# A nanobody interface with peptidyl-prolyl cis-trans isomerase

The target is a eukaryotic peptidyl-prolyl cis-trans isomerase: MAGIPPDNWRPSAVTLDTSMGPITVELYWEHAPLTCRNFAELSRRGYYNGTKFHRIIKDFMVQGGDPTGTGRGGGSIYDGKHFADELHPELKFTGAGILAMANAGPDTNGSQFFLTLAPSQWLDAKHTIFGRVCQGLGTLNRLGMVETDSQDRPLDEVKILRANPQG

The starting nanobody, numbered sequentially rather than by an antibody scheme, is: QVQLQESGGGLVQPGGSLRLSCAASGSTSIISSLGWYRQAPGKQREQVATINRFGKANYADSVKGRFTISRDNAKNTVYLQMNSLKPEDTAVYYCNARLKVPSYYGSGSWGQGTQVTVSS

Backbone model:
């Protein structure tokens, strides 16, 4: 109940106002309705406000969405629990700017997500793809170039200041 | 899947040197970084040195200047040259591989460990 929005509330996009500028992602509601609902509602709740991109791998992806900042945390709107993958053969990791869920294996989606910086075909059919960057690809590229340690942690924090559903 | 095989541990006197090796096999093209961790009896496992696929290395303060991590990408092997060894370096040393997957922290691959003992 409380906390699961109506089925007809389907914002077409979310703008991530990051410490390095805005990134707007459009959501693939037809392919991944559970995942899109989770992401849009966590965004509306301010769940991602102040969360950092805790893992950035040059030429691969930026990962965030963990309010604890540890890389081990985050929960869904579905009673805080993990939820099922929404995998489709027509959606593949073909390039930069793909929005997808981080996980710990099948059906372990929580709140952590990533944006690709390059094709990543070894991830095909293993991570729910639920959107793409439609504005701010330049900001994403700059975010992917920040200096990191050998465990891919940014040396200087980069974070989501606010995430705003739109449309 | 990535498998890790450590070697090179042993007994050495203070001031001595050892070189640890960790060979990775399996799906090695998706390795993001390789590293060495250690755990002494009664203590938490701690990072010693890590190196990513671009050659960038990080070291724990306690080993800087004495230990050197390097990797041979063609052999998918990482090395830890340990010089000026101290009794405090006595521990089981574990190899770890972090993978190019967007996973939760702690999901990397670990070796079985190799004992390093520095005794007077």
């Amino acid at each position: 109940m409380a906390g699961i929005p109506p089925d007809n509330w389907r914002p077409s996009a979310v703008t991530l106002d990051t410490s390095m500028g805005p990134i707007t992602v459009e959501l693939y509601w037809e392919h991944a309705p559970l995942t899109c609902r989770n992401f849009a509602e966590l965004s509306r709740r301010g769940y991602y406000n102040g969360t950092k991109f805790h893992r950035i791998i040059k030429d691969f992806m930026v990962q965030g969405g963990d309010p604890t900042g540890t890389g081990r945390g985050g929960g869904s709107i579905y009673d805080g629990k993990h939820f099922a993958d929404e995998l489709h053969p027509e959606l593949k990791f073909t390039g930069a700017g793909i929005l997808a869920m981080a996980n710990a294996g099948p059906d372990t989606n929580g709140s952590q997500f990533f944006l690709t910086l390059a094709p990543s075909q070894w991830l095909d059919a293993k991570h729910t793809i639920f959107g793409r960057v439609c504005q701010g690809l330049g900001t994403l590229n700059r975010l992917g170039m920040v200096e990191t340690d050998s465990q891919d942690r940014p040396l200087d924090e980069v974070k989501i200041l606010r995430a705003n559903p739109q449309g | 899947q990535v498998q890790l095989q450590e070697s090179g541990g042993g007994l050495v006197q203070p001031g001595g040197s050892l070189r640890l090796s960790c060979a990775a096999s399996g799906s090695t093209s998706i390795i993001s970084s390789l590293g060495w961790y250690r755990q002494a009896p009664g203590k938490q496992r701690e990072q010693v040195a890590t190196i990513n696929r671009f050659g960038k290395a990080n070291y724990a303060d306690s080993v800087k200047g004495r230990f050197t991590i390097s990797r041979d990408n063609a052999k998918n092997t990482v090395y830890l040259q340990m010089n000026s060894l101290k009794p405090e370096d006595t521990a089981v040393y574990y190899c770890n591989a972090r993978l190019k997957v967007p996973s939760y922290y702690g999901s990397g691959s670990w070796g079985q460990g190799t004992q390093v003992t520095v005794s007077s």

Every structure and outcome here is a computed view of the interface, with nothing measured in a lab.

## CDR1 and CDR2

The S29F+N58F variant's predicted grip on the target is tighter than the starting design's, so both substitutions carry forward. In CDR1, S29 has no stable partner, whereas F29 rests against target W122. In CDR2, F58 trades asparagine's hydrogen bonds to target S150 for packing on target D149 and S150. Burying aromatic surface may explain the gain, but neighboring contacts also shift, and neither substitution is tested alone.

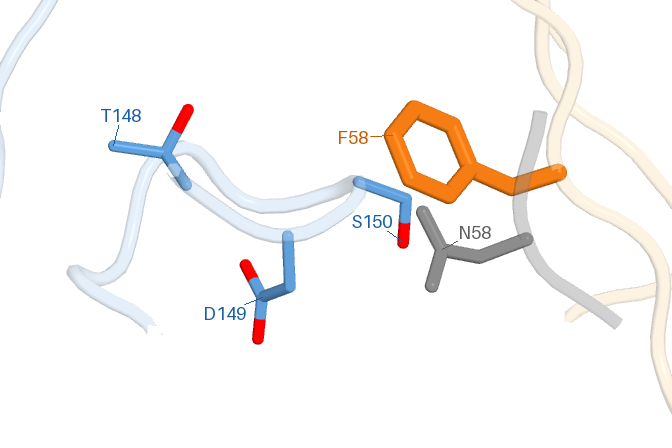
N58F beside target T148, D149 and S150, with the old side chain gray, the new one orange and target residues blue. In every panel, a dashed line is a polar contact in that particular model; the discussion ignores those that don't recur across predictions.

## The CDR3 loop

Bottom line on V101I: improved predicted binding, and the substitution is kept. Both valine and isoleucine hydrogen-bond to target R55 through their backbone. Isoleucine adds a little nonpolar bulk, but the unchanged contacts do not explain the gain.

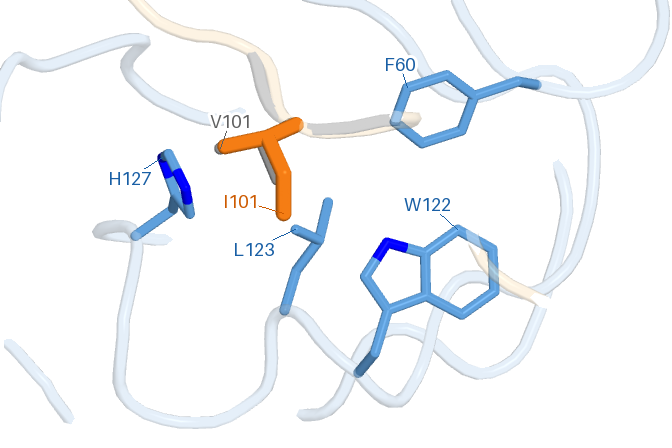
V101I with target F60, W122, L123 and H127.

Given K56H+R98Q+K100L+Y104R, the variant is expected to fall short of the best design so far. Binder positions 56 and 98 lose their salt bridges to target E147 and D152, respectively. L100 keeps lysine's contacts and adds target I57. R104 gains a hydrogen bond to target H82 but loses tyrosine's packing on target A104 and T108 and its bond to the target G110 backbone. Any of these losses could contribute.

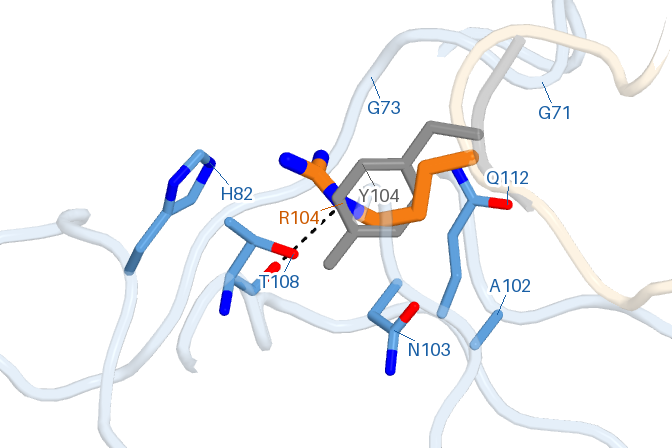
Y104R among target H82, A102, N103, T108 and Q112.

In the L99V+P102V variant, modelled recognition of the target is far poorer. Beforehand, the binder's L99 backbone bonds to target R55, while P102 nestles against target F114, L123 and H127 and makes a backbone hydrogen bond with target N103. The variant has no reliable placement, so its contacts cannot be read. Proline's ring restricts the backbone, and losing it may unsettle the loop.

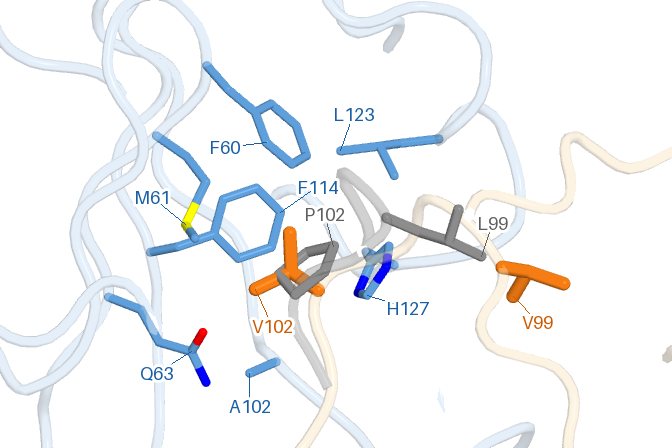
P102V and L99V with target F60, M61, F114, L123 and H127.

So, R53E+K56R+P102D+Y104Q versus the best design so far: the variant is predicted to bind far more weakly. It reverses the charge of binder R53, which bonds to the target K58 backbone, alters the partner of target E147 and removes the well-packed Y104 ring. Again, no dependable complex emerges. Burying aspartate in proline's largely nonpolar pocket is plausibly costly, though the blame cannot be divided.

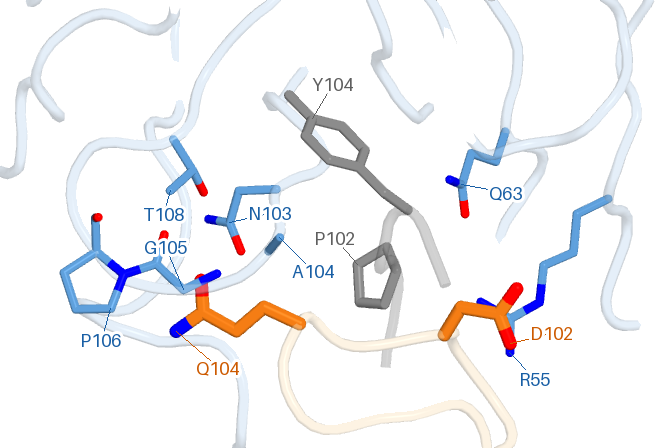
Y104Q and P102D, laid onto the earlier design's pose, with target R55, Q63, N103 and T108.

The I101L+P102I variant's computed grip is much looser than that of the best design so far. L101 retains the backbone bond to target R55. I102 touches more of the pocket than proline does, adding target F60, M61 and A102, but loses the backbone bond with target N103, and binder S103 loses its bond to target Q63. The extra bulk may be displacing the loop's backbone.

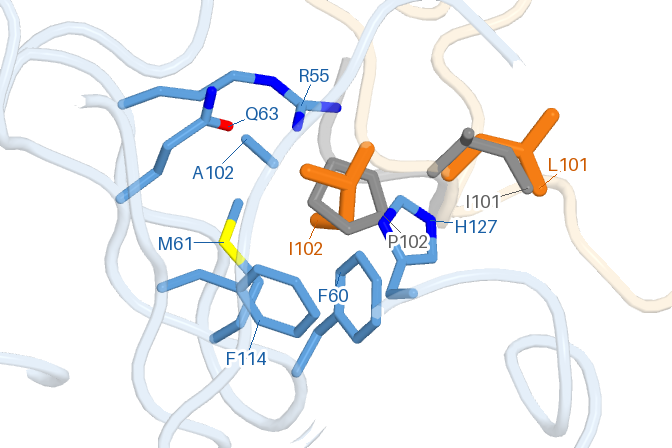
P102I and I101L with target R55, F60, M61, Q63 and F114.

## Around target W122

Bottom line on K100L alone: predicted binding is essentially unaffected, and the variant is not kept. Like lysine, leucine lies against target F60 and W122 and bonds to the latter through its backbone, suggesting that the charge is dispensable. New contacts with target I57 and L123 may offset the loss of binder F29's packing on W122 and binder R98's hydrogen bond to target Q151.

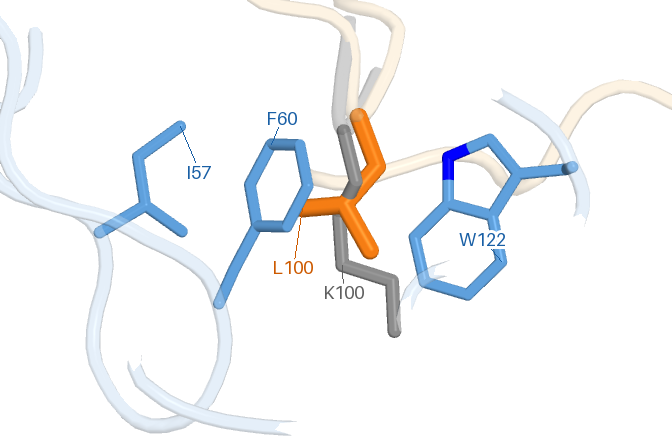
K100L beside target I57, F60 and W122.

Given I30L+K100L, the variant is expected to surpass the best design so far, and both substitutions carry forward. In CDR1, L30 leans on target W122 as isoleucine does, while L100 preserves lysine's contacts. Because K100L alone is neutral, the gain points to I30L, by itself or in partnership with L100. Leucine's different branching may suit the tryptophan better, although the contacts show no clear cause.

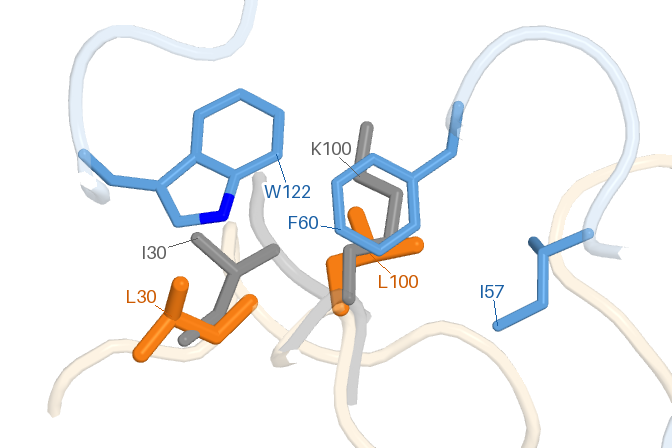
K100L and I30L with target I57, F60 and W122.

## CDR2 and the middle of CDR3

In the R53A+Y104R variant, predicted recognition of the target is poorer. Alanine cannot make R53's hydrogen bonds to the backbone of target K58 and D59. R104 gains bonds to target R72 and H82, yet again gives up tyrosine's packing on target A104 and T108 and its bond to target G110. The new polar contacts apparently do not cover the combined losses.

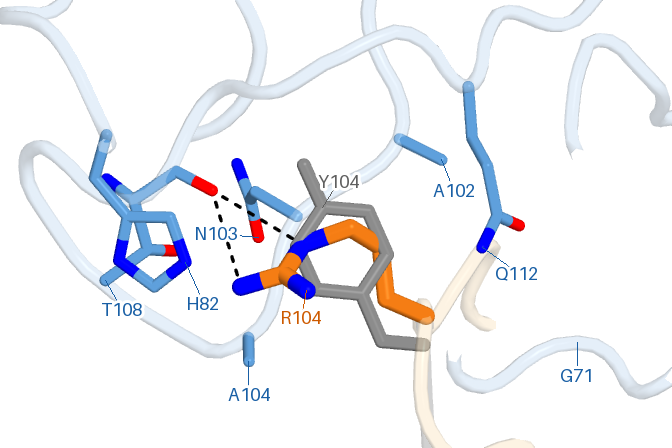
Y104R with target H82, N103, A104, T108 and Q112.

So, R53H+Y104D versus the best design so far: the variant binds more weakly in the prediction. H53 only grazes target I57 and K58, without arginine's hydrogen bonds. D104 still pairs with the target N103 backbone, but of tyrosine's broad packing only target A104 remains. Binder K56 also loses its salt bridge. Both new side chains may be too short to reach the old partners.

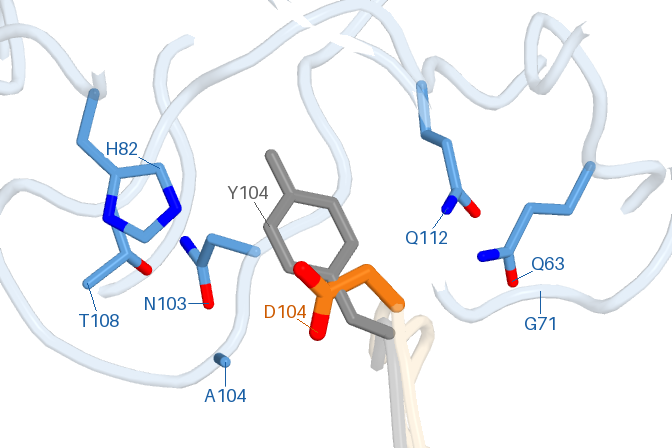
Y104D with target H82, N103, A104, T108 and Q112.

The L99I+P102T variant's modelled grip is looser than before. I99 loses the backbone bond to target R55. T102 hydrogen-bonds to target H127 but gives up proline's packing on target L123 and its backbone bond with target N103, while binder S103 releases target Q63. The resemblance to P102I suggests that side chains branching close to the backbone sit badly here, though L99I may share responsibility.

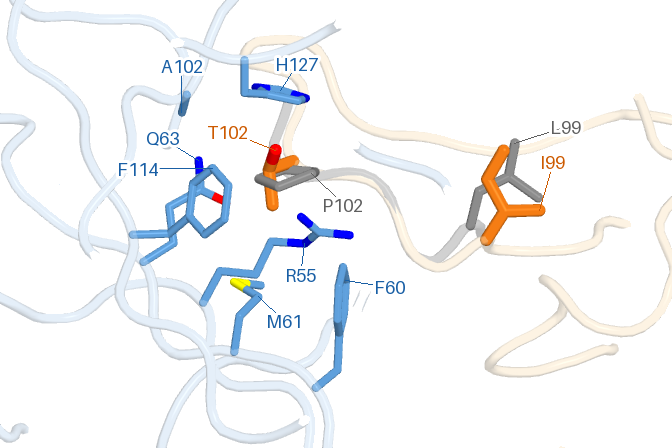
P102T and L99I with target R55, F60, Q63, F114 and H127.

## Across the binding loops

Bottom line on T50S+F54H+S107N+G108E: improved predicted binding, with all four substitutions kept. In CDR2, H54 preserves phenylalanine's packing on target K58 and D59 and adds a hydrogen bond to D59, which its ring nitrogens make possible. Binder position 50 still only brushes target S150. In CDR3, N107 loses serine's bond to target R55, and position 108 remains without a steady partner. An unfavorable approach between the positive charges of binder R98 and target R55 also disappears. That relief or the new bond could account for the gain.

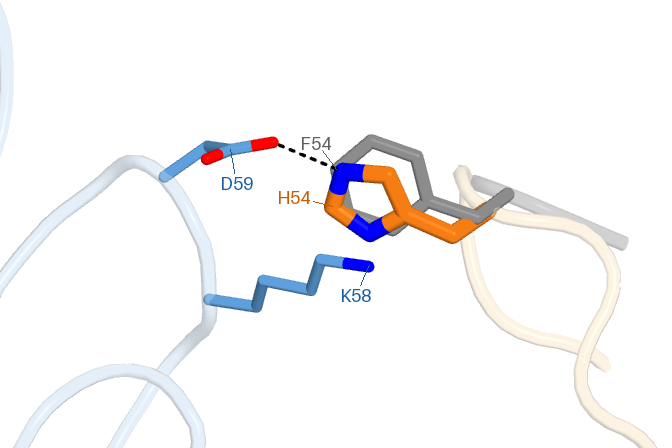
F54H beside target K58 and D59.

Given H54F+F58Y+I101V+P102A, the variant is expected to roughly equal the best design so far, which stays in place. F54 drops the hydrogen bond to target D59, while Y58 and V101 keep their predecessors' contacts. A102 loses target L123 and H127 but holds target F114 and the backbone bond with target N103. In this combination, a small nonpolar residue seems able to stand in for proline.

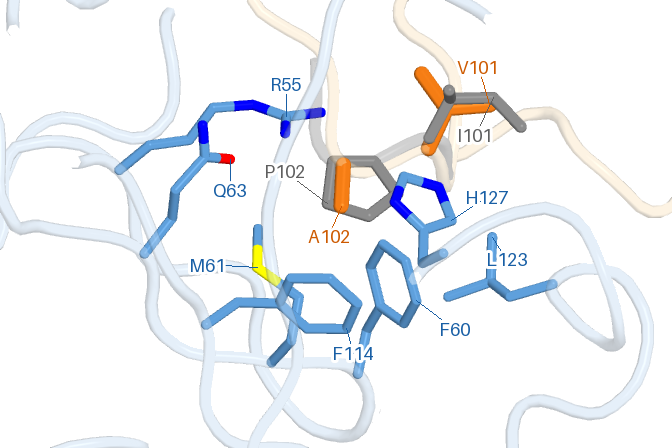
P102A and I101V with target R55, F60, F114, L123 and H127.

In the L30K+F58Q+L99S+G106N variant, computed recognition of the target is far poorer. Yet K30 still meets target W122, Q58 adds a hydrogen bond to its packing on target S150, and S99 keeps the backbone bond to target R55. N106 skims target R55 and Q151, where glycine has no stable contact. These contacts do not explain so large a drop. Replacing three hydrophobic side chains with polar ones may weaken burial or loop support.

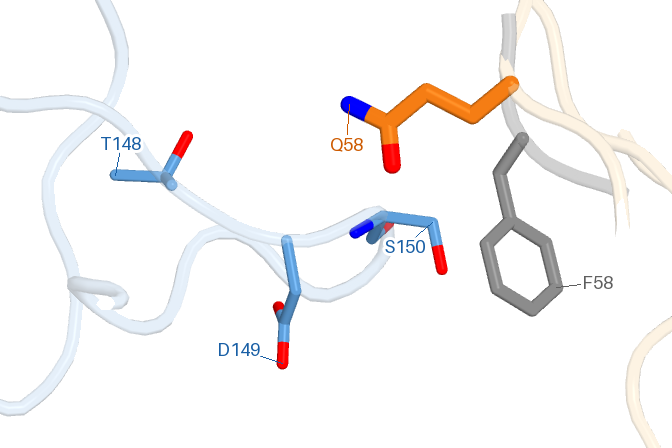
F58Q beside target T148, D149 and S150.

So, L100Y versus the best design so far: the variant is predicted to bind more weakly. Tyrosine keeps leucine's contacts with target F60 and W122 and adds target I57. Elsewhere, binder R53 loses its bonds to the target backbone, and binder H54 its packing on target D59. Binder R98 gains a salt bridge to target D152 but again nears the like-charged target R55. The larger ring may be accommodated at CDR2's expense.

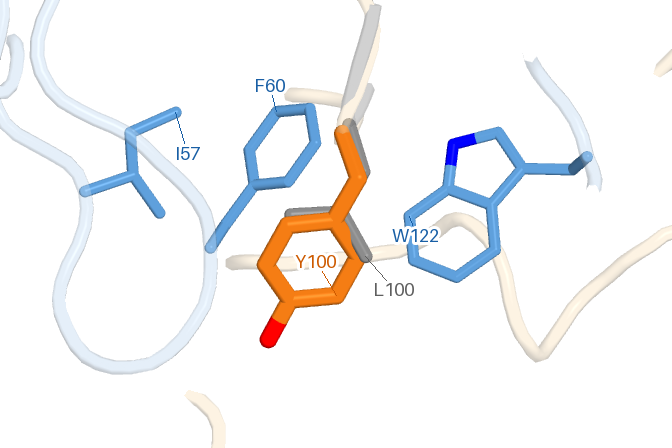
L100Y beside target I57, F60 and W122.

The R53Y+P102N variant's predicted grip is looser than that of the best design so far. Y53 replaces arginine's hydrogen bonds with no lasting contact. N102 keeps the backbone bond with target N103 and adds a bond to target R55, but leaves target L123 and H127, and binder Y104 loses its bond to target T108. An amide may suit this nonpolar pocket poorly, although losing R53 could also explain the result.

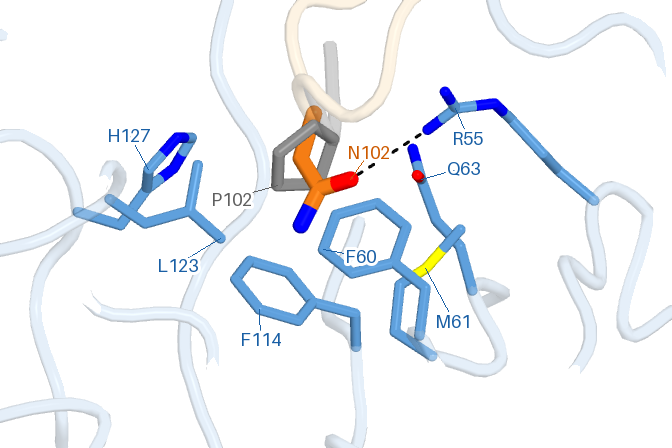
P102N with target R55, F60, M61, F114, L123 and H127.

Bottom line on H54F+Y105D: predicted binding is about the same, and neither substitution is kept. F54 retains packing on target K58 and D59 without the hydrogen bond. D105 gives up tyrosine's contact with target R72 and only brushes target A104. Neither lost interaction appears essential, which cautions against crediting H54 alone for the earlier gain.

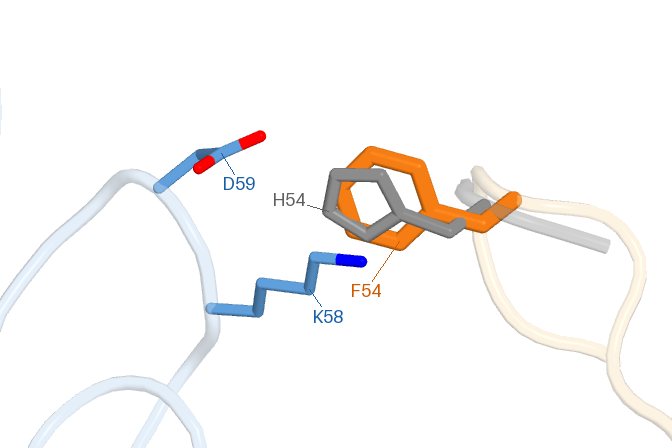
H54F beside target K58 and D59.

## The whole interface

The best design overall carries S29F+I30L+T50S+F54H+N58F+K100L+V101I+S107N+G108E. It is predicted to bind far better than the starting design, with a confidently modelled interface.

Its sequence is: QVQLQESGGGLVQPGGSLRLSCAASGSTFLISSLGWYRQAPGKQREQVASINRHGKAFYADSVKGRFTISRDNAKNTVYLQMNSLKPEDTAVYYCNARLLIPSYYGNESWGQGTQVTVSS

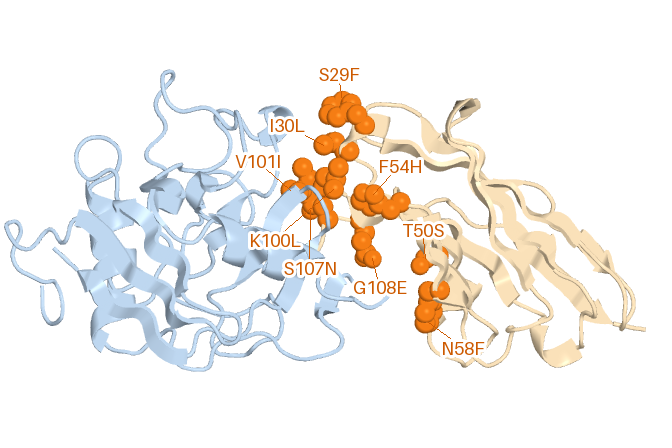
The final complex, with the target pale blue, the binder pale orange and side chains that differ from the start as orange spheres.

The predictions favor a CDR3 whose backbone, from position 99 to 104, hydrogen-bonds to target R55, Q63, N103 and W122. Binder position 102 suits proline against target F114, L123 and H127, with alanine tolerated in one combination. Every variant with a branched, polar or charged residue there fares worse. So does every variant replacing Y104, which packs along target A102 to A104 and bonds to the target T108 and G110 backbone, or R53, which holds the backbone of target K58 and D59. All of those variants carry other substitutions, so each preference is an inference.

Around this core, the predictions favor hydrophobic F29, L30 and L100 against target W122, isoleucine over valine at binder position 101, an aromatic residue at 58 against target S150, and K56 paired with target E147. Binder positions 54 and 105 appear more forgiving. They disfavor tyrosine at 100, replacing several hydrophobic residues with polar ones at once, and extra side-chain contacts that come at the cost of backbone hydrogen bonds.